Nanobody binding to tick UK114/IBM1

The binder covers a patch of helices and adjoining loops on UK114/IBM1, a putative translation initiation inhibitor from hard ticks (Ixodidae). The surface mixes lysines and serines with a few hydrophobic side chains. The binder is a 120-residue nanobody, and both chains are numbered sequentially as shown, without an antibody numbering scheme.

Target sequence: MTRTMGSLLIRLALLSVFCTRLDVGAEHCEVQREVVTSPDVAEVTGPLSNAIRVGCTMYISGQIGLIPETNTLISGGIMNETRQALTNLGNVLKAGRMSFKNVAVVTVYLADINDTDAFNSVYKEVFSSKYPARVVVEVSGLHYNARVELQTIAVDSRT

Starting nanobody: QVQLQESGGGLVQAGGSLRLSCAASGSGTRIFDVDWDRQAPGKQRELVATINAVDYTEYADSVKGRFTISRDNAKNTVYLQMNSLKPEDTAVYYCNADVKRSDGRILDYWGQGTQVTVSS

Predicted starting complex, target first:
């Protein structure tokens, strides 16, 4: 390894960081559709994707408390289902190179609106300071007879 | 003005350790949710670790068990402890943080990046 090679690598890394930093406030993300998948999320068995990324925005299919390894609903009611659904959401976010801090919108579907307080107690473990925009609604039924489903939109701050 | 300052990068032998720091500058600021990303030459950016204001953490599978993210609110700083480093960990590491400013707004900031090089 030569002195010249090491110096060039350091200079290129600094230039890359500087250019990336200057471009962070730039006008665009690339407008490209990407199917987002993760080995940690239950395999899709219907006509849908777990998530679609378009530019900086990721549109994430509803997440319920399915255990990815068995594709079965976790037992233990609303609190366990919420925790598993949030875990599943976290795995989709990670697959899209995002985290919970990137979530902008959450739509919460509950089988029973009276579960809202229990749902919130678990939800607050994951969303702690800059809460996403949110709606909570009761529905007549959810797939797998789930008690909760989360539909989310996340926005990447990195350009 | 608020800036994120990353430090602790450098050259280390395989099996060694480094601790990266991400500190928010500015009187009255408070660092909240932090992601550590990394990018190796010719590769896509990778989310390495995340921590939120109530210490919920997640890690990339490639670093679980070796890396630990933590916060010290008194120092307004988030750390990434990197143990058992491998040549595959060689990358520029970036801190991305939500920072509450003295005016009460919470805004998203990026650090400049710090180089980590793991030699075999």

Every structure and every effect on binding here comes from computation, not experiment. Each candidate makes one or two swaps in the best design so far and is compared with it.

The first candidate is E58M, in the binder's CDR2, where the glutamate only grazes target K94. Predicted affinity after the swap stands above that of the starting design, and M58 is carried forward. The methionine lies against target G90 and S99, and binder D98 also gains packing against target K130. A flexible, nonpolar chain probably covers this spot better than a carboxylate does.

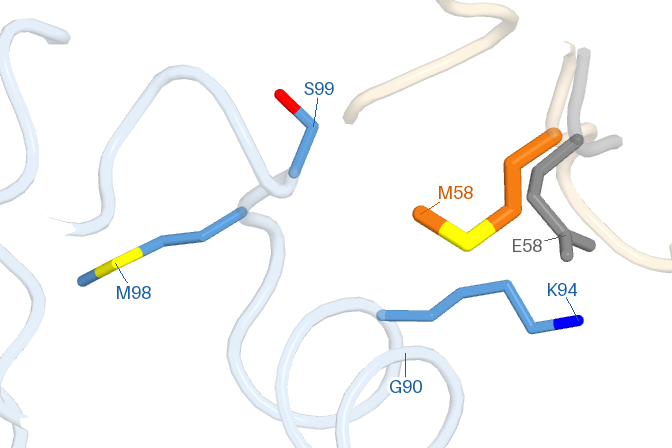
E58M near target G90, K94 and S99, with the old side chain in gray, the new one in orange and target residues in blue. Dashes in these pictures mark polar contacts in a single prediction; the text follows the consensus of the predictions, so the two can differ.

M58R replaces that methionine, with its contacts to target G90 and S99. If it is applied, binding is predicted to go down, so M58 stays. The arginine reaches target G90 and F100 and hydrogen bonds to N91, but it brings a positive charge close to target K94. Binder Y59 also loses its backbone hydrogen bond to that lysine. Repulsion may outweigh the new contacts.

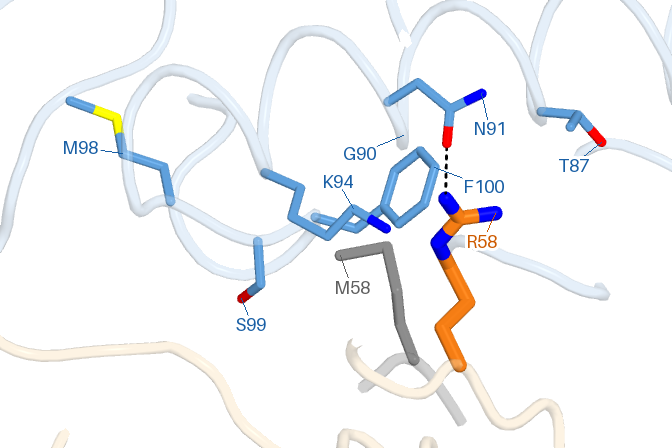
M58R with target G90, N91, K94 and F100.

D108Y changes a CDR3 aspartate that forms a salt bridge with target K101. The computed verdict is a much impaired binder, and the swap is dropped. The tyrosine rests against the lysine without balancing its charge. Binder D35 picks up a salt bridge to target K101, but binder D98 loses its own, along with its packing on target K130, and binder M58 leaves target S99. The acidic cluster around the lysine seems easily disturbed.

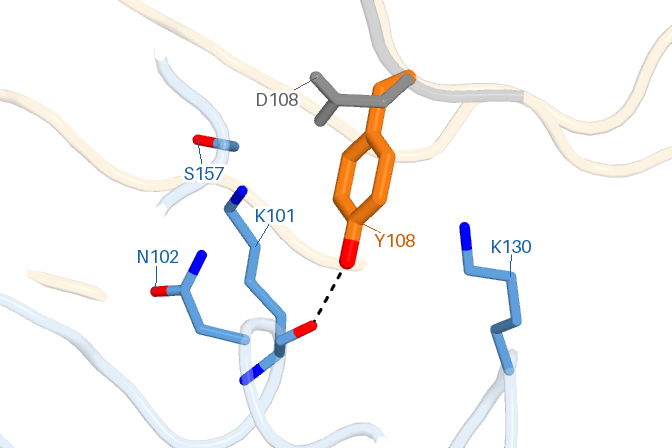
D108Y with target K101, K130 and S157.

D98G removes another CDR3 aspartate, which pairs with both K101 and K130 of the target and packs against the latter. In the model it renders the binder less potent than the best design so far, so D98 is retained. Glycine makes only marginal contact with target K101. Binder D108 gains a salt bridge to target K130, which apparently cannot replace one carboxylate serving two lysines.

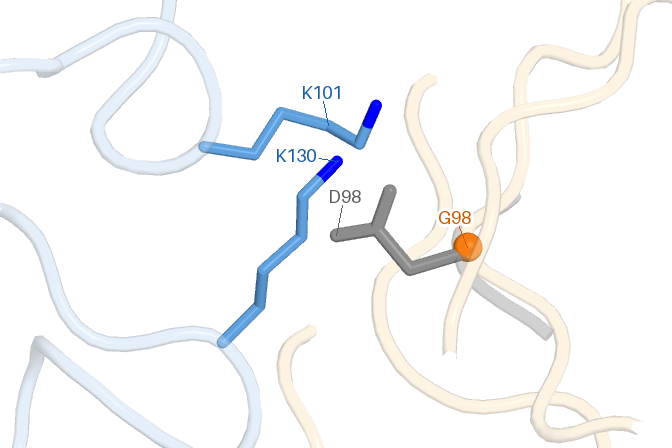
D98G with target K101 and K130.

D33Q alters a CDR1 aspartate that lies against target K101 and hydrogen bonds to S128 and S129. Following the swap, the complex shows impaired predicted binding, and D33 stays. Glutamine keeps the lysine contact but makes neither hydrogen bond. The shorter, charged side chain is probably better placed to meet the serines.

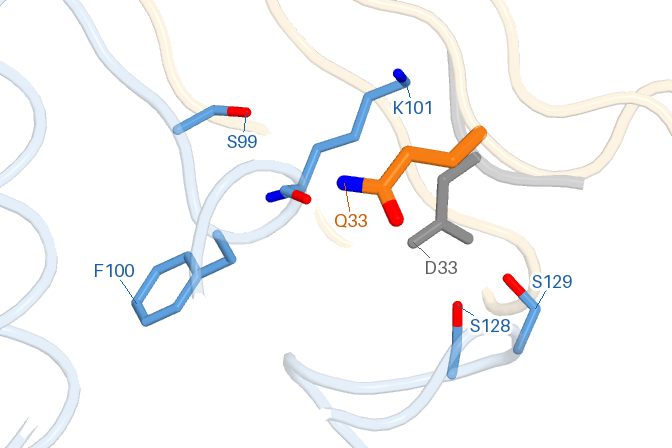
D33Q with target K101, S128 and S129.

N52Y acts on a CDR2 asparagine that hydrogen bonds to the backbone of target E125 and V126 and sits against S128. Under this swap the interface is expected to become far weaker, so it is set aside. The variant has no reliable modelled placement, which leaves its contacts unknown. A ring may be unable to fit where the small amide meets the target's main chain.

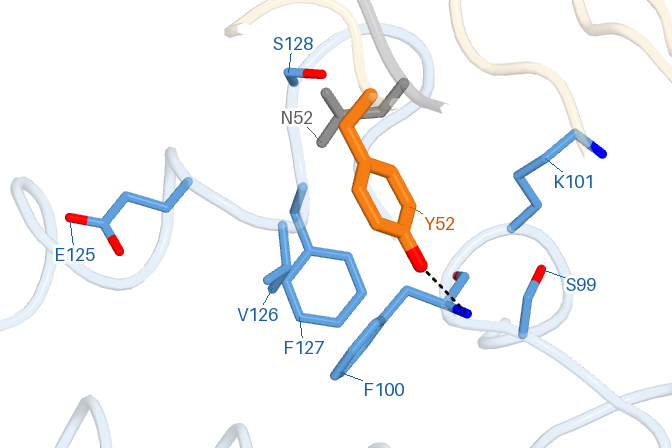
N52Y with target E125, V126 and S128.

N52W puts tryptophan in place of the same asparagine, again at the backbone of target E125 and V126. Predicted affinity stands far below that of the best design so far, and N52 remains. This complex cannot be modelled with confidence either. As with tyrosine, added bulk and the loss of the amide are plausible causes.

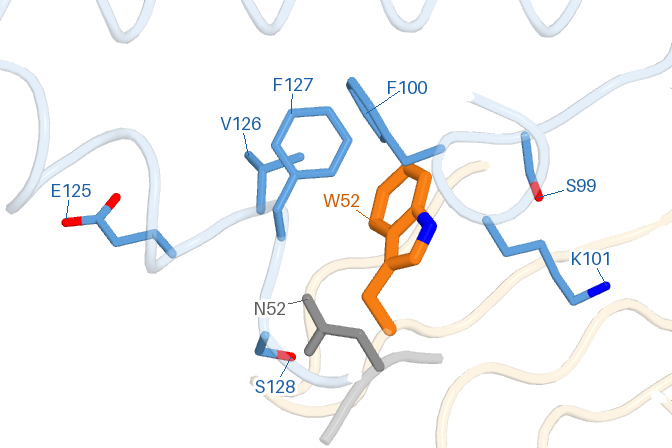
N52W with target E125, V126 and S128.

D33Y+I106G changes the aspartate that meets target K101, S128 and S129, together with a CDR3 isoleucine resting on target K130. With both applied, predicted binding goes down sharply, and neither is kept. Y33 lies against target F100 and K101 and hydrogen bonds to the F100 backbone, while G106 just brushes target S129. Binder T50 loses target S99, and binder N52 and A53 both lose contact with target S128. The pair appears to unsettle CDR2, though the blame cannot be divided between the swaps.

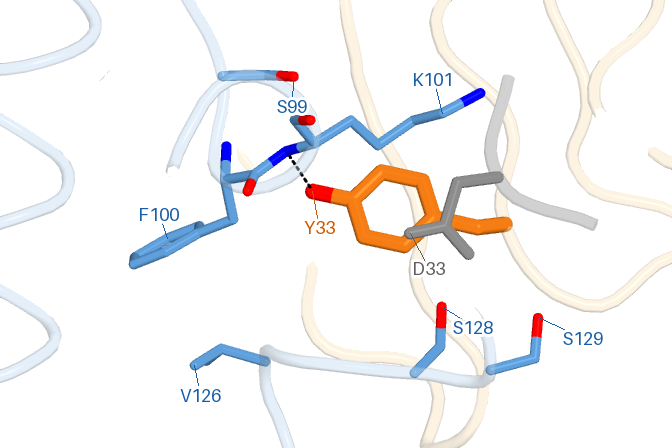
D33Y with target F100, K101, S128 and S129.

M58S shortens the binder methionine that covers target G90 and S99. The modelled verdict is an impaired binder, so methionine is retained. Serine finds no lasting contact with the target, and binder D98 stops packing against target K130. Taken with glutamate and arginine, this suggests that the position needs both reach and nonpolar character.

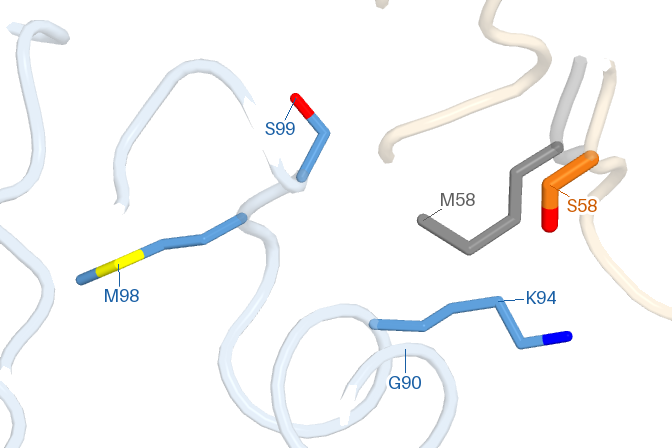
M58S with target G90, K94 and S99.

A53T changes a CDR2 alanine whose backbone hydrogen bonds to target S128. The prediction is that it makes the binder more potent than the best design so far, and T53 is carried forward with M58. Threonine preserves the backbone bond and adds another hydrogen bond to the same serine, while binder M58 gains contact with target K94. A small hydroxyl side chain probably helps by extending a polar contact that is already in place.

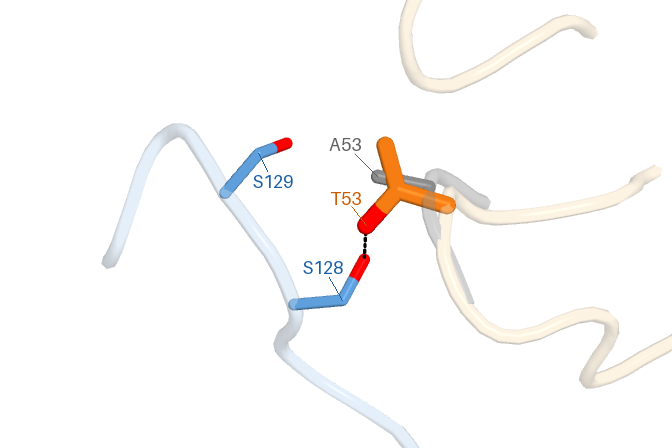
A53T with target S128 and S129.

D35E lengthens a CDR1 aspartate that hydrogen bonds to target S99 and lies against K101. Following the swap, the complex shows weaker computed binding, and D35 stays. Glutamate still touches target K101 and forms a salt bridge with R158, and binder M58 gains target F100. However, the hydrogen bond to target S99 disappears, as does the packing of binder T50 and M58 on that serine. The hold on the serine seems to be worth more than the new ion pair.

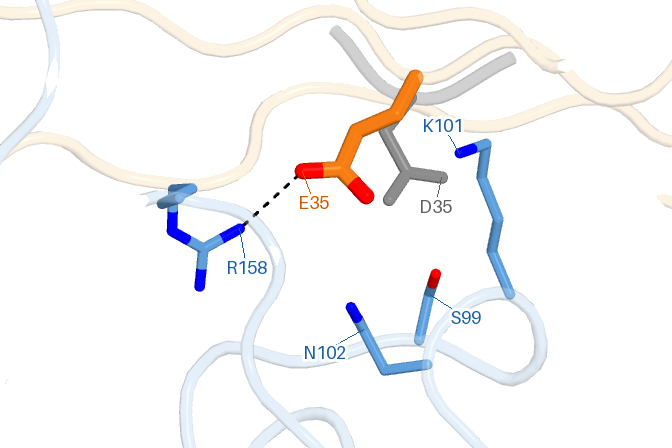
D35E with target S99, K101 and R158.

D33N+D35Y replaces both CDR1 aspartates that flank target K101, which at this stage hydrogen bond to target S129 and S99, respectively. Under the pair, the interface is predicted to become much weaker, and both aspartates are retained. No trustworthy binding arrangement emerges. Removing two negative charges beside a lysine could explain this, as could the bulk of tyrosine, and neither swap is tested alone.

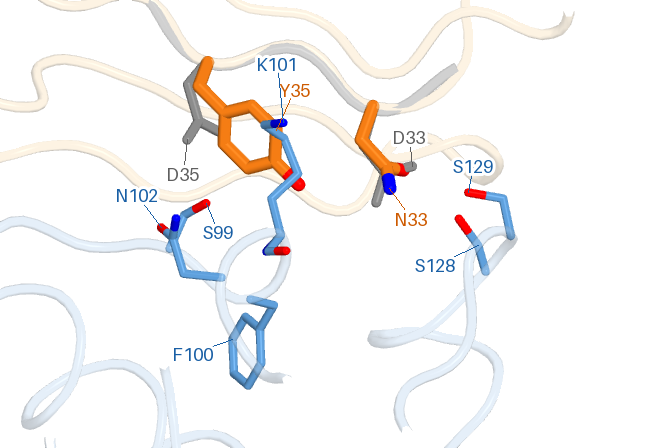
D33N+D35Y laid onto the earlier design's pose, with target S99, K101 and S129.

F32Q+Y56F changes a CDR1 phenylalanine that rests on target S129 and a CDR2 tyrosine that lies against target F100 and V126. Predicted affinity stands above that of the best design so far, and both swaps join T53 and M58. Q32 hardly reaches the serine, F56 keeps both hydrophobic partners, and binder M58 gains contact with target F100. Losing a hydroxyl may suit this nonpolar patch, but the contacts change little and neither swap can be credited separately.

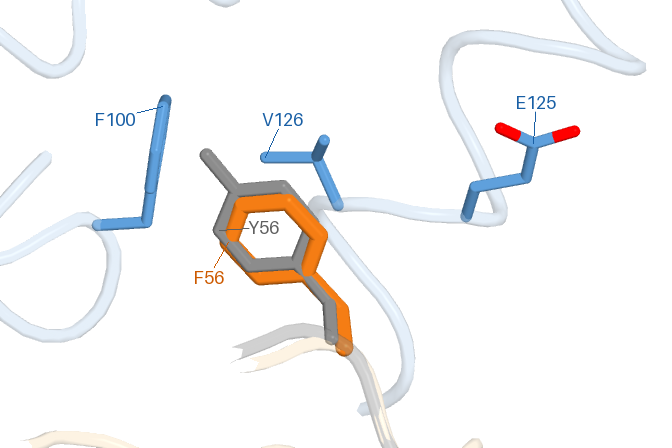
Y56F with target F100, E125 and V126.

T50R replaces a CDR2 threonine that sits against target S99. If it is applied, binding is expected to go down steeply, so T50 stays. The model cannot settle on a dependable complex. Arginine may be too long for this space, and its positive charge may be unwelcome near target K101.

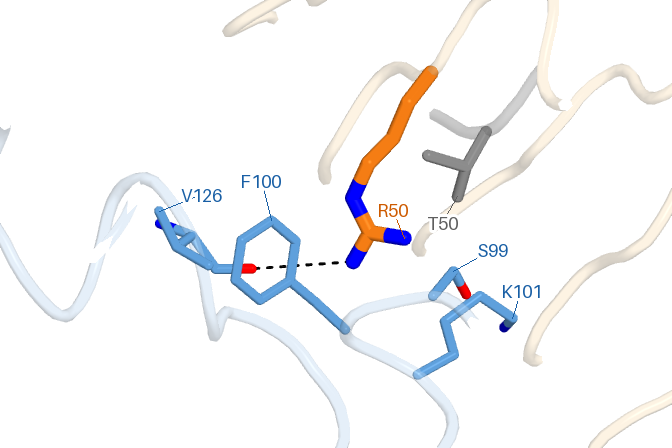
T50R with target S99, F100 and K101.

D98K+D108S changes both CDR3 aspartates that pair with target K101, the first of which also engages target K130. The predicted verdict is a severely impaired binder, and the pair is discarded. The way this variant would dock is uncertain. It removes two acids and adds a positive charge facing lysines, so poor charge matching is a likely cause, consistent with the single swaps at these positions.

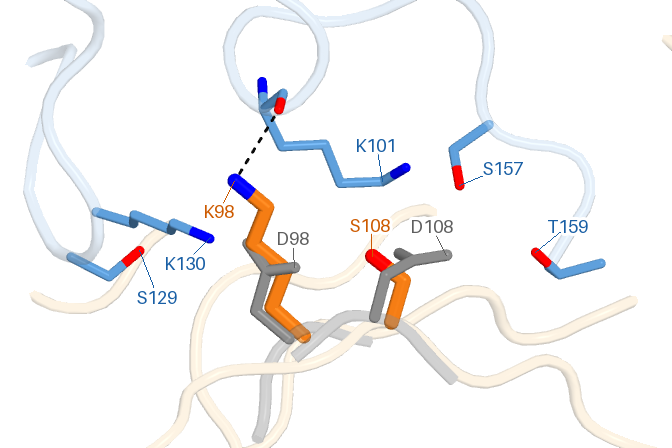
D98K+D108S with target K101 and K130.

N52V puts a small, branched side chain in place of the asparagine bonded to the backbone of target E125 and V126. In the model it renders the binder far less potent than the best design so far, and N52 is kept. Valine makes only faint contact with target E125, V126 and S128, and binder M58 loses target K94 and F100. Since a small replacement fares badly along with the two large ones, the amide's hydrogen bonds probably matter beyond size alone.

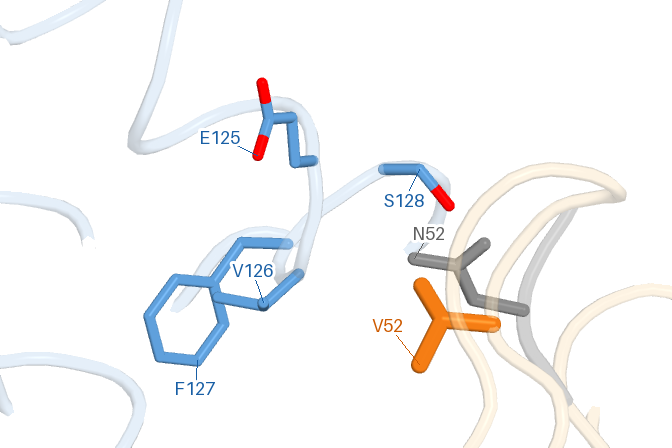
N52V with target E125, V126 and S128.

The best design overall is F32Q+A53T+Y56F+E58M. It is predicted to bind far better than the starting nanobody, and its interface is modelled with confidence.

Final nanobody: QVQLQESGGGLVQAGGSLRLSCAASGSGTRIQDVDWDRQAPGKQRELVATINTVDFTMYADSVKGRFTISRDNAKNTVYLQMNSLKPEDTAVYYCNADVKRSDGRILDYWGQGTQVTVSS

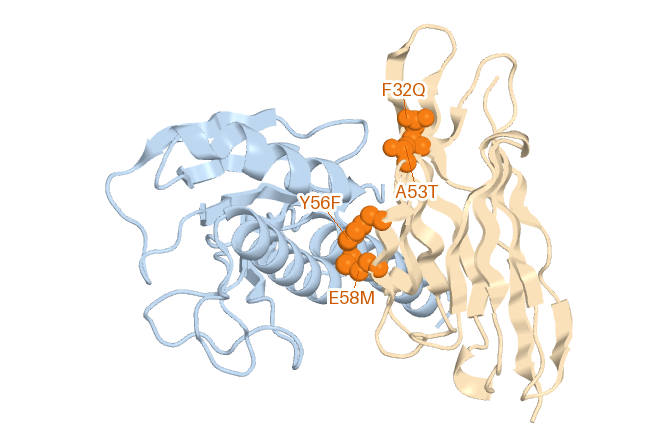
The final complex, with the target in pale blue, the binder in pale orange and the side chains that differ from the start as orange spheres.

For this target, the predictions favor an acidic face opposite K101 and K130. Binder D98 and D108 supply the salt bridges, while binder D33 and D35 flank target K101 and hydrogen bond to nearby serines. Length appears to count as well as charge, since even glutamate at binder position 35 is disfavored.

Along target E125 to S128, the predictions favor compact hydrogen-bonding side chains: asparagine at binder position 52 and threonine at 53. The neighboring surface of target G90, K94, S99, F100 and V126 suits nonpolar cover, from methionine at binder position 58 and an aromatic ring at 56, with threonine at 50 against target S99. The changes to avoid, by these predictions, are removing the binder's interface aspartates, placing positive charge near the target's lysines, putting a bulky side chain at binder position 50, and giving up the amide at 52.